# Editing a minibinder against a Chloroflexota ester cyclase

The target is an ester cyclase from a Chloroflexota bacterium.

Target sequence: MSGEDNKNLNLRWIGAFNRRDWPAEAASRTGDYVAHMQGAPGPLDSQGWAEFMSLFATAFPDGEIAVEASISEGDVVASRWTMTGTHNGDFLGVPPTGRPVTMRGIDFSRVVDGKIAEHWAQFDVIGVMQQIGAMPAPA

Starting binder: GKKSISEALKELFEDLLEYYAFRREMRRERGRDRDARRRRERERFRRNVRARMQELFSKYPDPKSFSRRDRVTLALFIQIFDQLQ

Co-folded model of the target and the binder:
Amino acid sequence: MSGEDNKNLNLRWIGAFNRRDWPAEAASRTGDYVAHMQGAPGPLDSQGWAEFMSLFATAFPDGEIAVEASISEGDVVASRWTMTGTHNGDFLGVPPTGRPVTMRGIDFSRVVDGKIAEHWAQFDVIGVMQQIGAMPAPA
Amino acid sequence: GKKSISEALKELFEDLLEYYAFRREMRRERGRDRDARRRRERERFRRNVRARMQELFSKYPDPKSFSRRDRVTLALFIQIFDQLQ
Repeated sequence: MSGEDNKNLNLRWIGAFNRRDWPAEAASRTGDYVAHMQGAPGPLDSQGWAEFMSLFATAFPDGEIAVEASISEGDVVASRWTMTGTHNGDFLGVPPTGRPVTMRGIDFSRVVDGKIAEHWAQFDVIGVMQQIGAMPAPA
Repeated sequence: GKKSISEALKELFEDLLEYYAFRREMRRERGRDRDARRRRERERFRRNVRARMQELFSKYPDPKSFSRRDRVTLALFIQIFDQLQ
């Protein structure tokens, strides 16, 4: 696949999350998909990633991810993105506050045979906790 | 006790939120003891988290005991906890 095809795949994958189209989101990933998330006791499998997305979709039912910038080389797509939403569900034990949130992140996705096979992500969970009032914001 | 993994993770987040309530109160205080109190409470918080984590992994040494939801919850706690240090 070309680099443009890989970027378009990544955009479709994110679009499926935004629509809560879980079958389409899962179909964008390989059967042996792994996600690398700092702090986890190992990579997350396909179902582990589904649980991660579910946690955010529950807490922010109107959450939407916008890709701010994307590049590709070979079979890898790198993206810088922003999620926006409203805190209208439980998030890590914090009851809904109704506050707006913005969470920035970056990721790398490795593509195999037109599907996402491997994914590395870094994102600002502390910033979300600050915005919903669970932690003090910086001065 | 016979706490489930999910209950133990909830308590870890409760400890974290309680520690942040303490940190907010310390910003309002004045006096010579402020820095020493802050260090003592930070160390107390860290010891408590380590003890709860040690208890959790001692009780559930097989990673297969952690549901995928519990693994995600633990990862998010660790990311937050590591940045507090």

Every structure and binding effect described here is a computed prediction, and none has been measured.

## 1. R69→M/V72→N

Both edits fall in the binder's third helix, removing a positive charge and making a small hydrophobic side chain polar. The starting design has no reliable pose on the target, so neither old residue has known partners.

By the model, this variant is less likely to bind. It finds no clear pose either, leaving no contacts to explain the decline. The starting design remains the baseline.

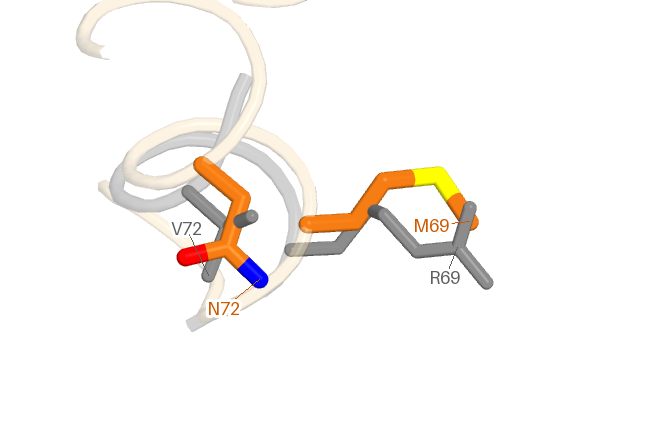
R69→M/V72→N with the old binder laid onto the new pose, old side chains in gray and new in orange; target residues, blue in these close-ups, are too distant to be drawn. These views use one predicted model apiece and draw its polar contacts as dashes; the discussion ignores those that don't recur across predictions.

## 2. L17→K/A75→Q

A leucine in the first helix becomes charged, and an alanine in the third becomes larger and polar. Neither has contacts that can be trusted yet.

The pair is predicted to impair binding and is dropped. Giving up nonpolar surface could be the cost, but with the pose still unresolved, that is a guess.

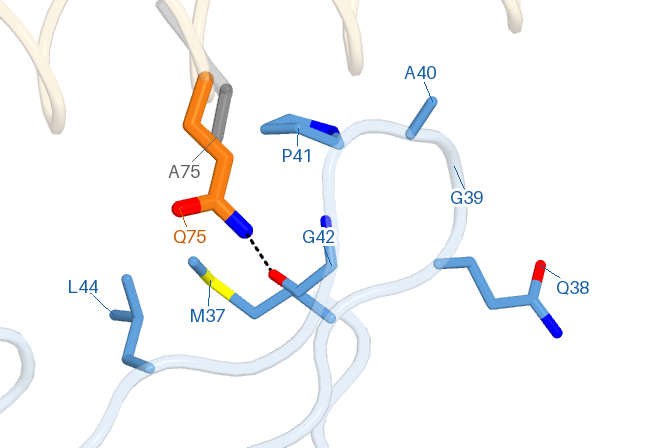
A75→Q near target residues M37, Q38, G39, A40, P41 and L44.

## 3. F13→L/R69→E

This variant shrinks an aromatic residue in the first helix and reverses a charge in the third, again at positions with no established partners.

The modelled interaction gets weaker, so the baseline stands. The binder still has no settled placement, and the effects of the two edits cannot be separated.

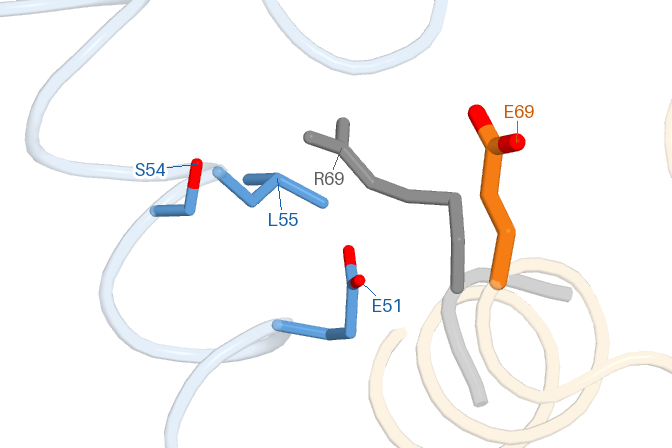
R69→E with target residues E51, S54 and L55.

## 4. Y20→F

The edit removes just the hydroxyl from Y20, a first-helix residue with no dependable contacts in the starting design.

Predicted binding improves, and a well-defined pose appears. The binder's F20 rests against the target's M129, A134 and M135. These side chains are nonpolar, so a plain ring probably suits them better than one whose hydroxyl needs a hydrogen-bond partner. Y20→F enters the baseline.

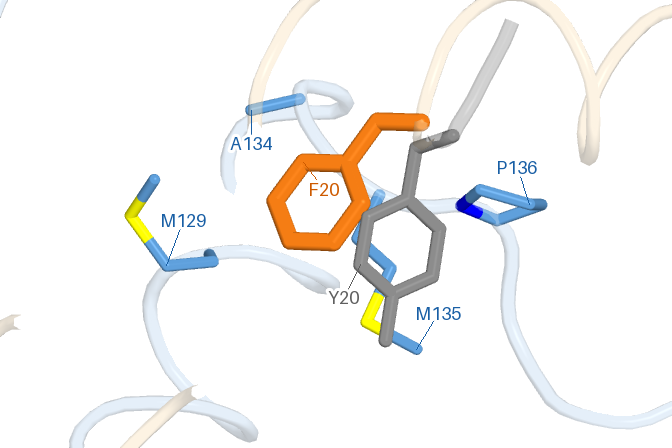
Y20→F beside target residues M129, A134, M135 and P136.

## 5. L76→I

In the new baseline, third-helix L76 packs against the target's L55, L92 and F123. Isoleucine has the same atoms but branches closer to the backbone.

The modelled interaction gets much weaker, and the pose is no longer reliable. Shape is the likely issue: isoleucine may crowd its own helix or fail to reach into this hydrophobic patch as leucine does. L76 stays.

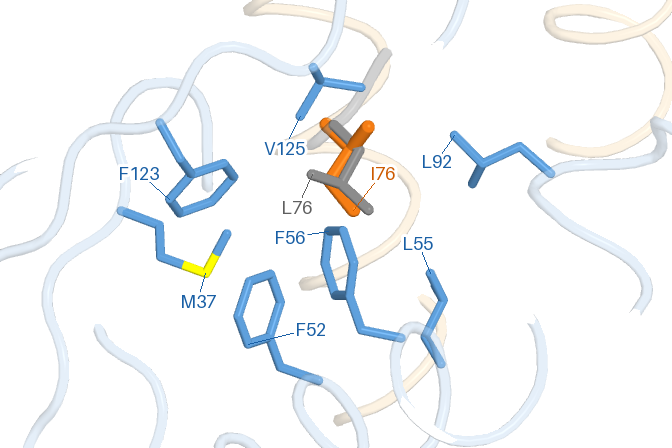
L76→I among target residues M37, F52, L55, F56, L92, F123 and V125.

## 6. R68→E/Q79→M

Both edits replace polar residues in the third helix. R68 forms a salt bridge with the target's D45, hydrogen-bonds to its Q47, and packs against these residues and G48. The binder's Q79 hydrogen-bonds to the backbone of target Q38.

By the model, the variant is far less likely to bind, and it is discarded. No clear pose survives. Glutamate would face an acidic residue, and methionine cannot replace glutamine's hydrogen bond, so either edit or both could be responsible.

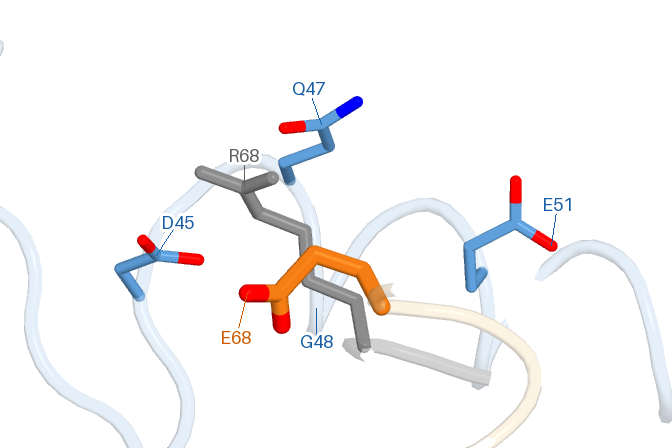
R68→E next to target residues D45, Q47, G48 and E51.

## 7. L74→K

L74, in the third helix, leans on P41 in a target loop. Lysine puts a flexible, positively charged side chain in its place.

This edit is predicted to impair binding severely, and the model can no longer place the binder with confidence. A proline ring offers nonpolar surface and nothing to balance a charge, which may explain the loss. The baseline keeps L74.

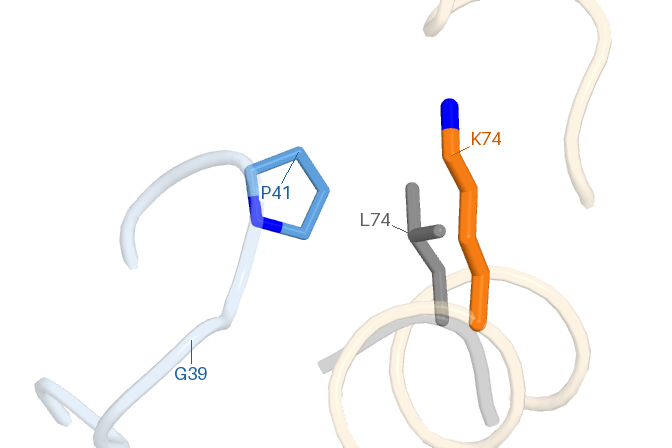
L74→K near target residues G39 and P41.

## 8. F13→L/R24→D

Both positions lie in the first helix. F13 touches the target's L92, while R24 hydrogen-bonds to the backbone of target G133 and A134 and lies against P136.

Predicted binding is about the same, and the baseline is retained. L13 still reaches the target's L92. D24 keeps the contact with target P136 but loses the hydrogen bonds. Unless the edits offset each other, neither the ring nor those bonds appear essential.

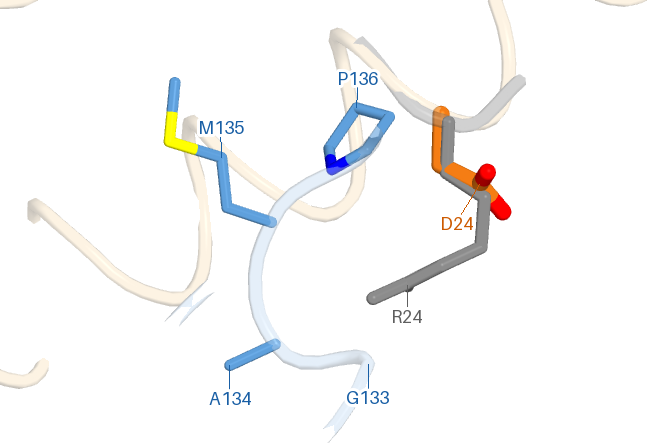
R24→D with target residues G133, A134, M135 and P136.

## 9. R34→V

R34 sits in the binder's second helix and makes no consistent contact with the target. Valine shortens the side chain and removes its charge.

The modelled interaction barely changes. V34 has no steady partner either, as expected for a position outside the interface. The edit is not carried forward.

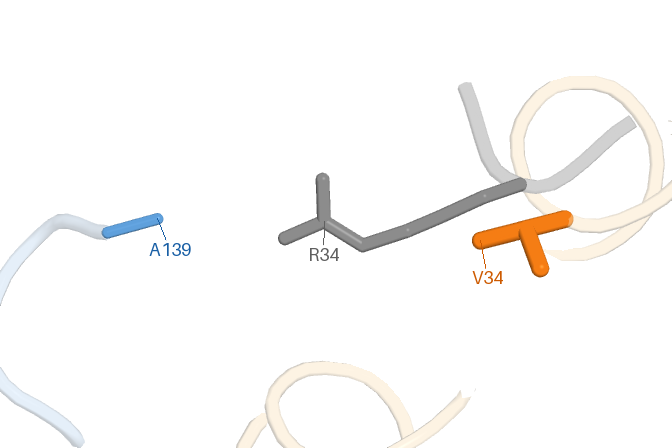
R34→V and target residue A139.

## 10. R68→E/I80→L

The charge reversal at R68, the partner of target D45 and Q47, now comes with a different third-helix edit. I80 packs against the target's V125.

The variant is less likely to bind, by the model, although it holds a pose. L80 reaches target I126 and M129 as well as V125, and the binder's V72 and Q79 gain packing on target G48 and Q38, respectively. However, E68 puts a negative charge close to target D45 and loses both the salt bridge and the hydrogen bond. That plausibly outweighs the added packing. Neither edit is kept.

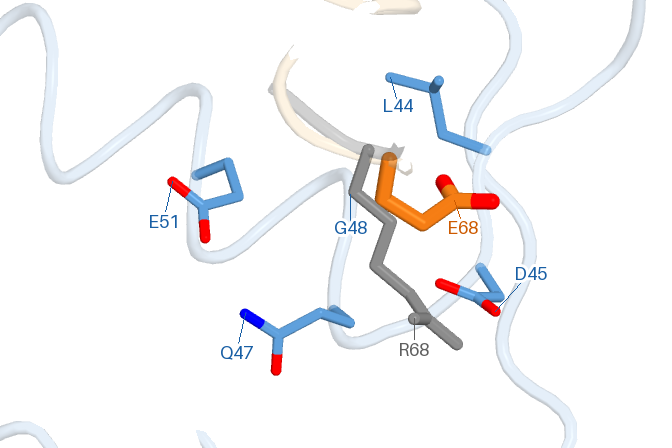
R68→E facing target residues L44, D45, Q47, G48 and E51.

## 11. F66→M/R68→E

F66, in the loop before the third helix, rests on the target's P41. It becomes methionine, while R68 again trades its salt bridge with target D45 for a like charge.

The modelled interaction weakens sharply and the pose becomes uncertain, so the baseline holds. Every variant carrying R68→E has been predicted to bind less well, which casts suspicion on that edit. Losing an aromatic ring against the proline may add to the damage.

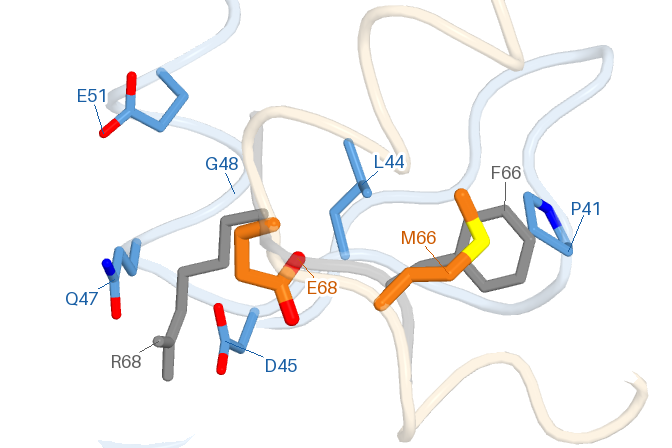
F66→M/R68→E with target residues P41, L44, D45, Q47, G48 and E51.

## 12. R68→Y/L74→M

Here R68, which contacts target D45, Q47 and G48, becomes a neutral aromatic residue. L74, on the target's P41, becomes a more flexible hydrophobic one.

Together they are predicted to impair binding and are set aside. Y68 packs on the same target residues and hydrogen-bonds to D45, but the salt bridge and the bond to Q47 are gone. M74 still touches target P41. A neutral hydrogen bond may be a poor substitute for the charge pair, though methionine could share the blame.

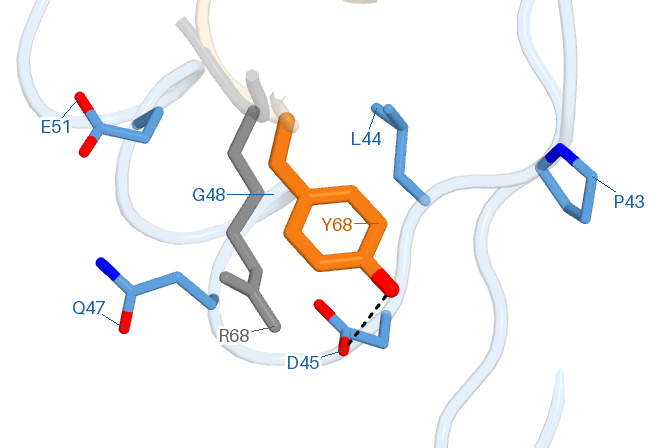
R68→Y beside target residues P43, L44, D45, Q47, G48 and E51.

## 13. F20→W/L76→I

A larger ring replaces F20, which sits against target M129, A134 and M135. Isoleucine again replaces L76, the partner of target L55, L92 and F123.

By the model, binding becomes far less likely, with no trustworthy pose. L76→I had that effect alone, so the result says little about tryptophan beyond its failure to compensate. Both edits are dropped.

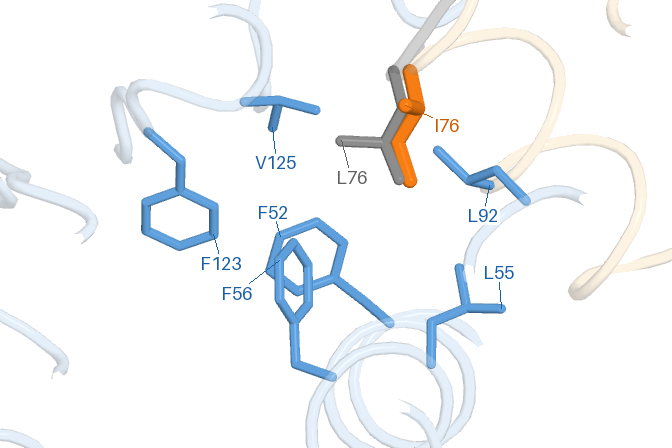
L76→I surrounded by target residues F52, L55, F56, L92, F123 and V125.

## 14. Q79→I

Q79 reaches from the third helix to hydrogen-bond with the backbone of target Q38. Isoleucine is shorter, branched and nonpolar.

The modelled interaction gets weaker, and the binder loses its defined placement. Both nonpolar replacements tried here, methionine in a pair and isoleucine alone, fit the idea that this hydrogen bond helps position the helix. Q79 stays.

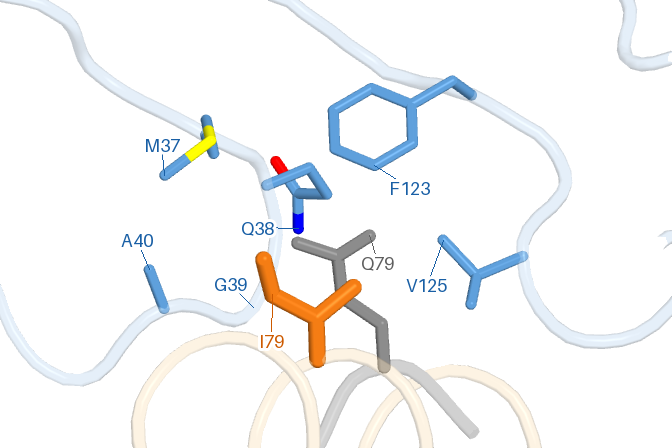
Q79→I near target residues M37, Q38, G39, A40, F123 and V125.

## 15. T73→V/L74→F

These edits are neighbors in the third helix. T73 has no steady target contact, and L74 packs on the target's P41.

The pair is predicted to improve binding and joins the baseline. V73 only grazes target L55, F74 keeps the contact with target P41, and the binder's Q79 now also packs against target Q38. Aromatic rings often stack well on proline, an option that leucine, methionine and lysine lack. That makes F74 a plausible contributor, but neither edit is tested alone.

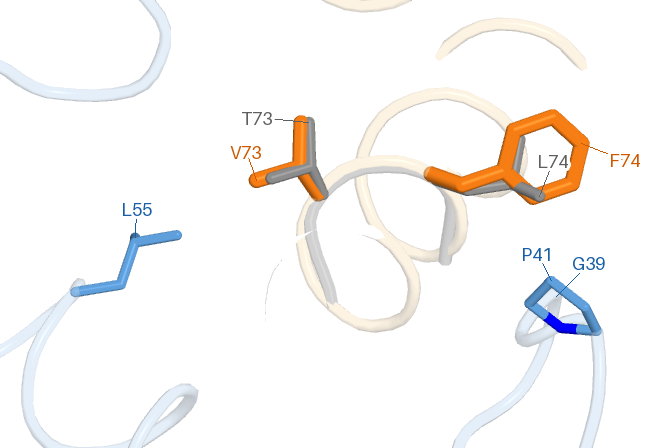
T73→V/L74→F with target residues G39, P41 and L55.

## 16. R23→L/A75→M

R23, in the first helix, lies against the target's P136. A75, in the third, meets target M37, G39 and A40.

The modelled interaction gets stronger, and both edits are carried forward. L23 covers target P136 without bringing a charge, while M75 keeps alanine's partners and extends to target F52. The binder's R71 loses its hydrogen bond to the backbone of target P43 and its packing on L44. Better hydrophobic contact seems to more than pay for this, though each edit's share is unknown.

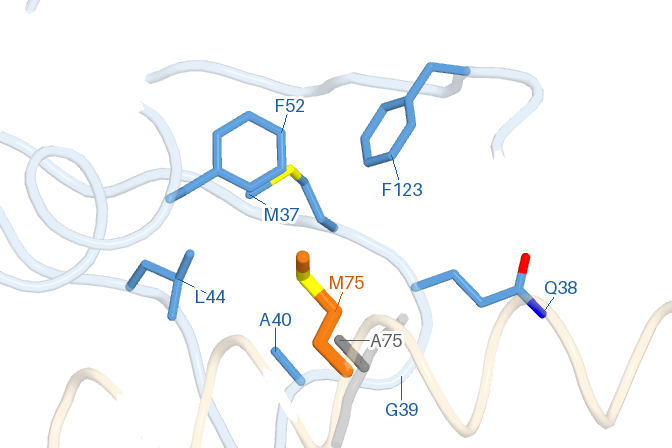
A75→M among target residues M37, Q38, G39, A40, L44, F52 and F123.

## 17. F20→M

The ring of F20, packed on target M129, A134 and M135, gives way to a flexible chain that is also hydrophobic.

By the model, this variant is less likely to bind. M20 touches the same residues, and the binder's R24 even gains packing on target A134 and M135, so the contacts alone do not explain the drop. A rigid, flat, nonpolar ring may simply fit more snugly. F20 is retained.

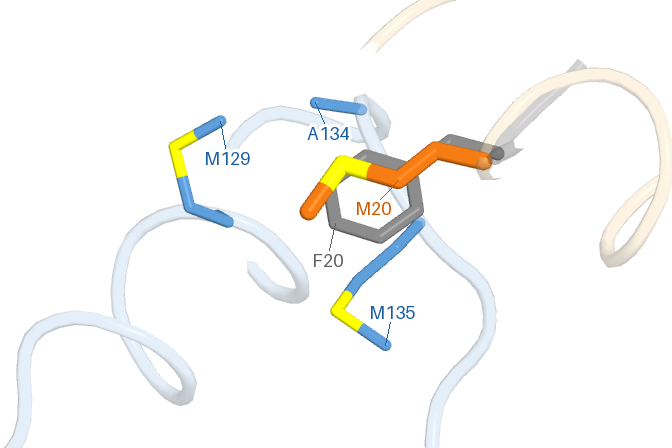
F20→M against target residues M129, A134 and M135.

## 18. L23→W

L23 rests on the target's P136. Tryptophan offers a much larger surface at this first-helix position.

The edit is predicted to impair binding and is not kept. W23 touches target M135 as well as P136, but the binder's L17 loses contact with target G93, and its F20 with target M129. The bulky ring probably nudges the helix away from partners it already had.

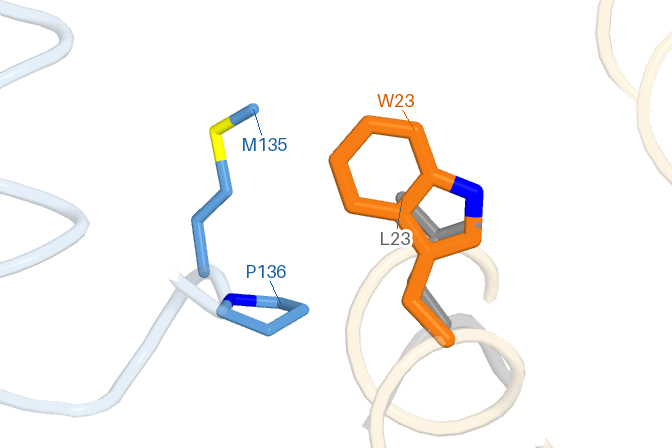
L23→W beside target residues M135 and P136.

## The resulting design

The best design is the baseline established by variant 16, carrying Y20→F/R23→L/T73→V/L74→F/A75→M. It has a confidently modelled interface and is predicted to bind far better than the starting design.

Final binder: GKKSISEALKELFEDLLEYFAFLREMRRERGRDRDARRRRERERFRRNVRARMQELFSKYPDPKSFSRRDRVVFMLFIQIFDQLQ

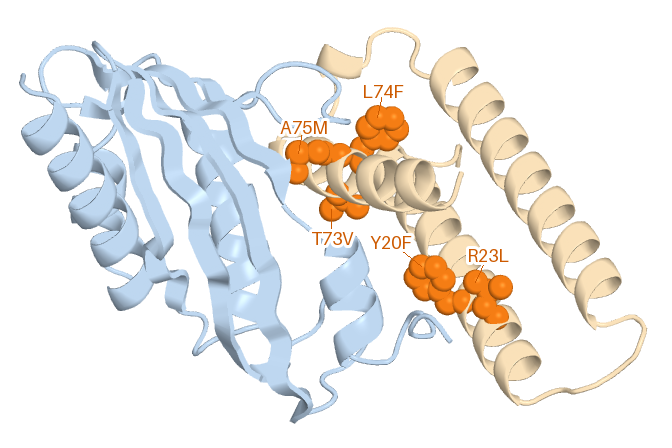
The whole final complex, with the target in pale blue, the binder in pale orange and side chains that differ from the start as orange spheres.

## What this target wants from a binder

The predictions favor a mostly hydrophobic interface built from the binder's first and third helices. In the first, position 20 does best with phenylalanine against target M129, A134 and M135, ahead of tyrosine or methionine. At position 23, leucine suits target P136 better than bulky tryptophan.

In the third helix, the model prefers leucine to isoleucine at 76, facing target L55, L92 and F123. It also favors phenylalanine at 74 on target P41 and methionine at 75 reaching target F52, although each arrived with a second edit. The binder's V72, I80 and L84 supply further nonpolar packing.

Among polar contacts, the predictions support keeping the binder's R68 opposite target D45, and its Q79 bonded to the backbone of target Q38. The binder's R69 also forms a salt bridge with target E51 in the final model. Positions 13, 24 and 34 look more tolerant.

The changes to avoid, by these predictions, are a negative charge facing the target's acidic residues, lysine against its P41, a nonpolar residue at binder position 79, and extra bulk that gains one contact while pulling others apart.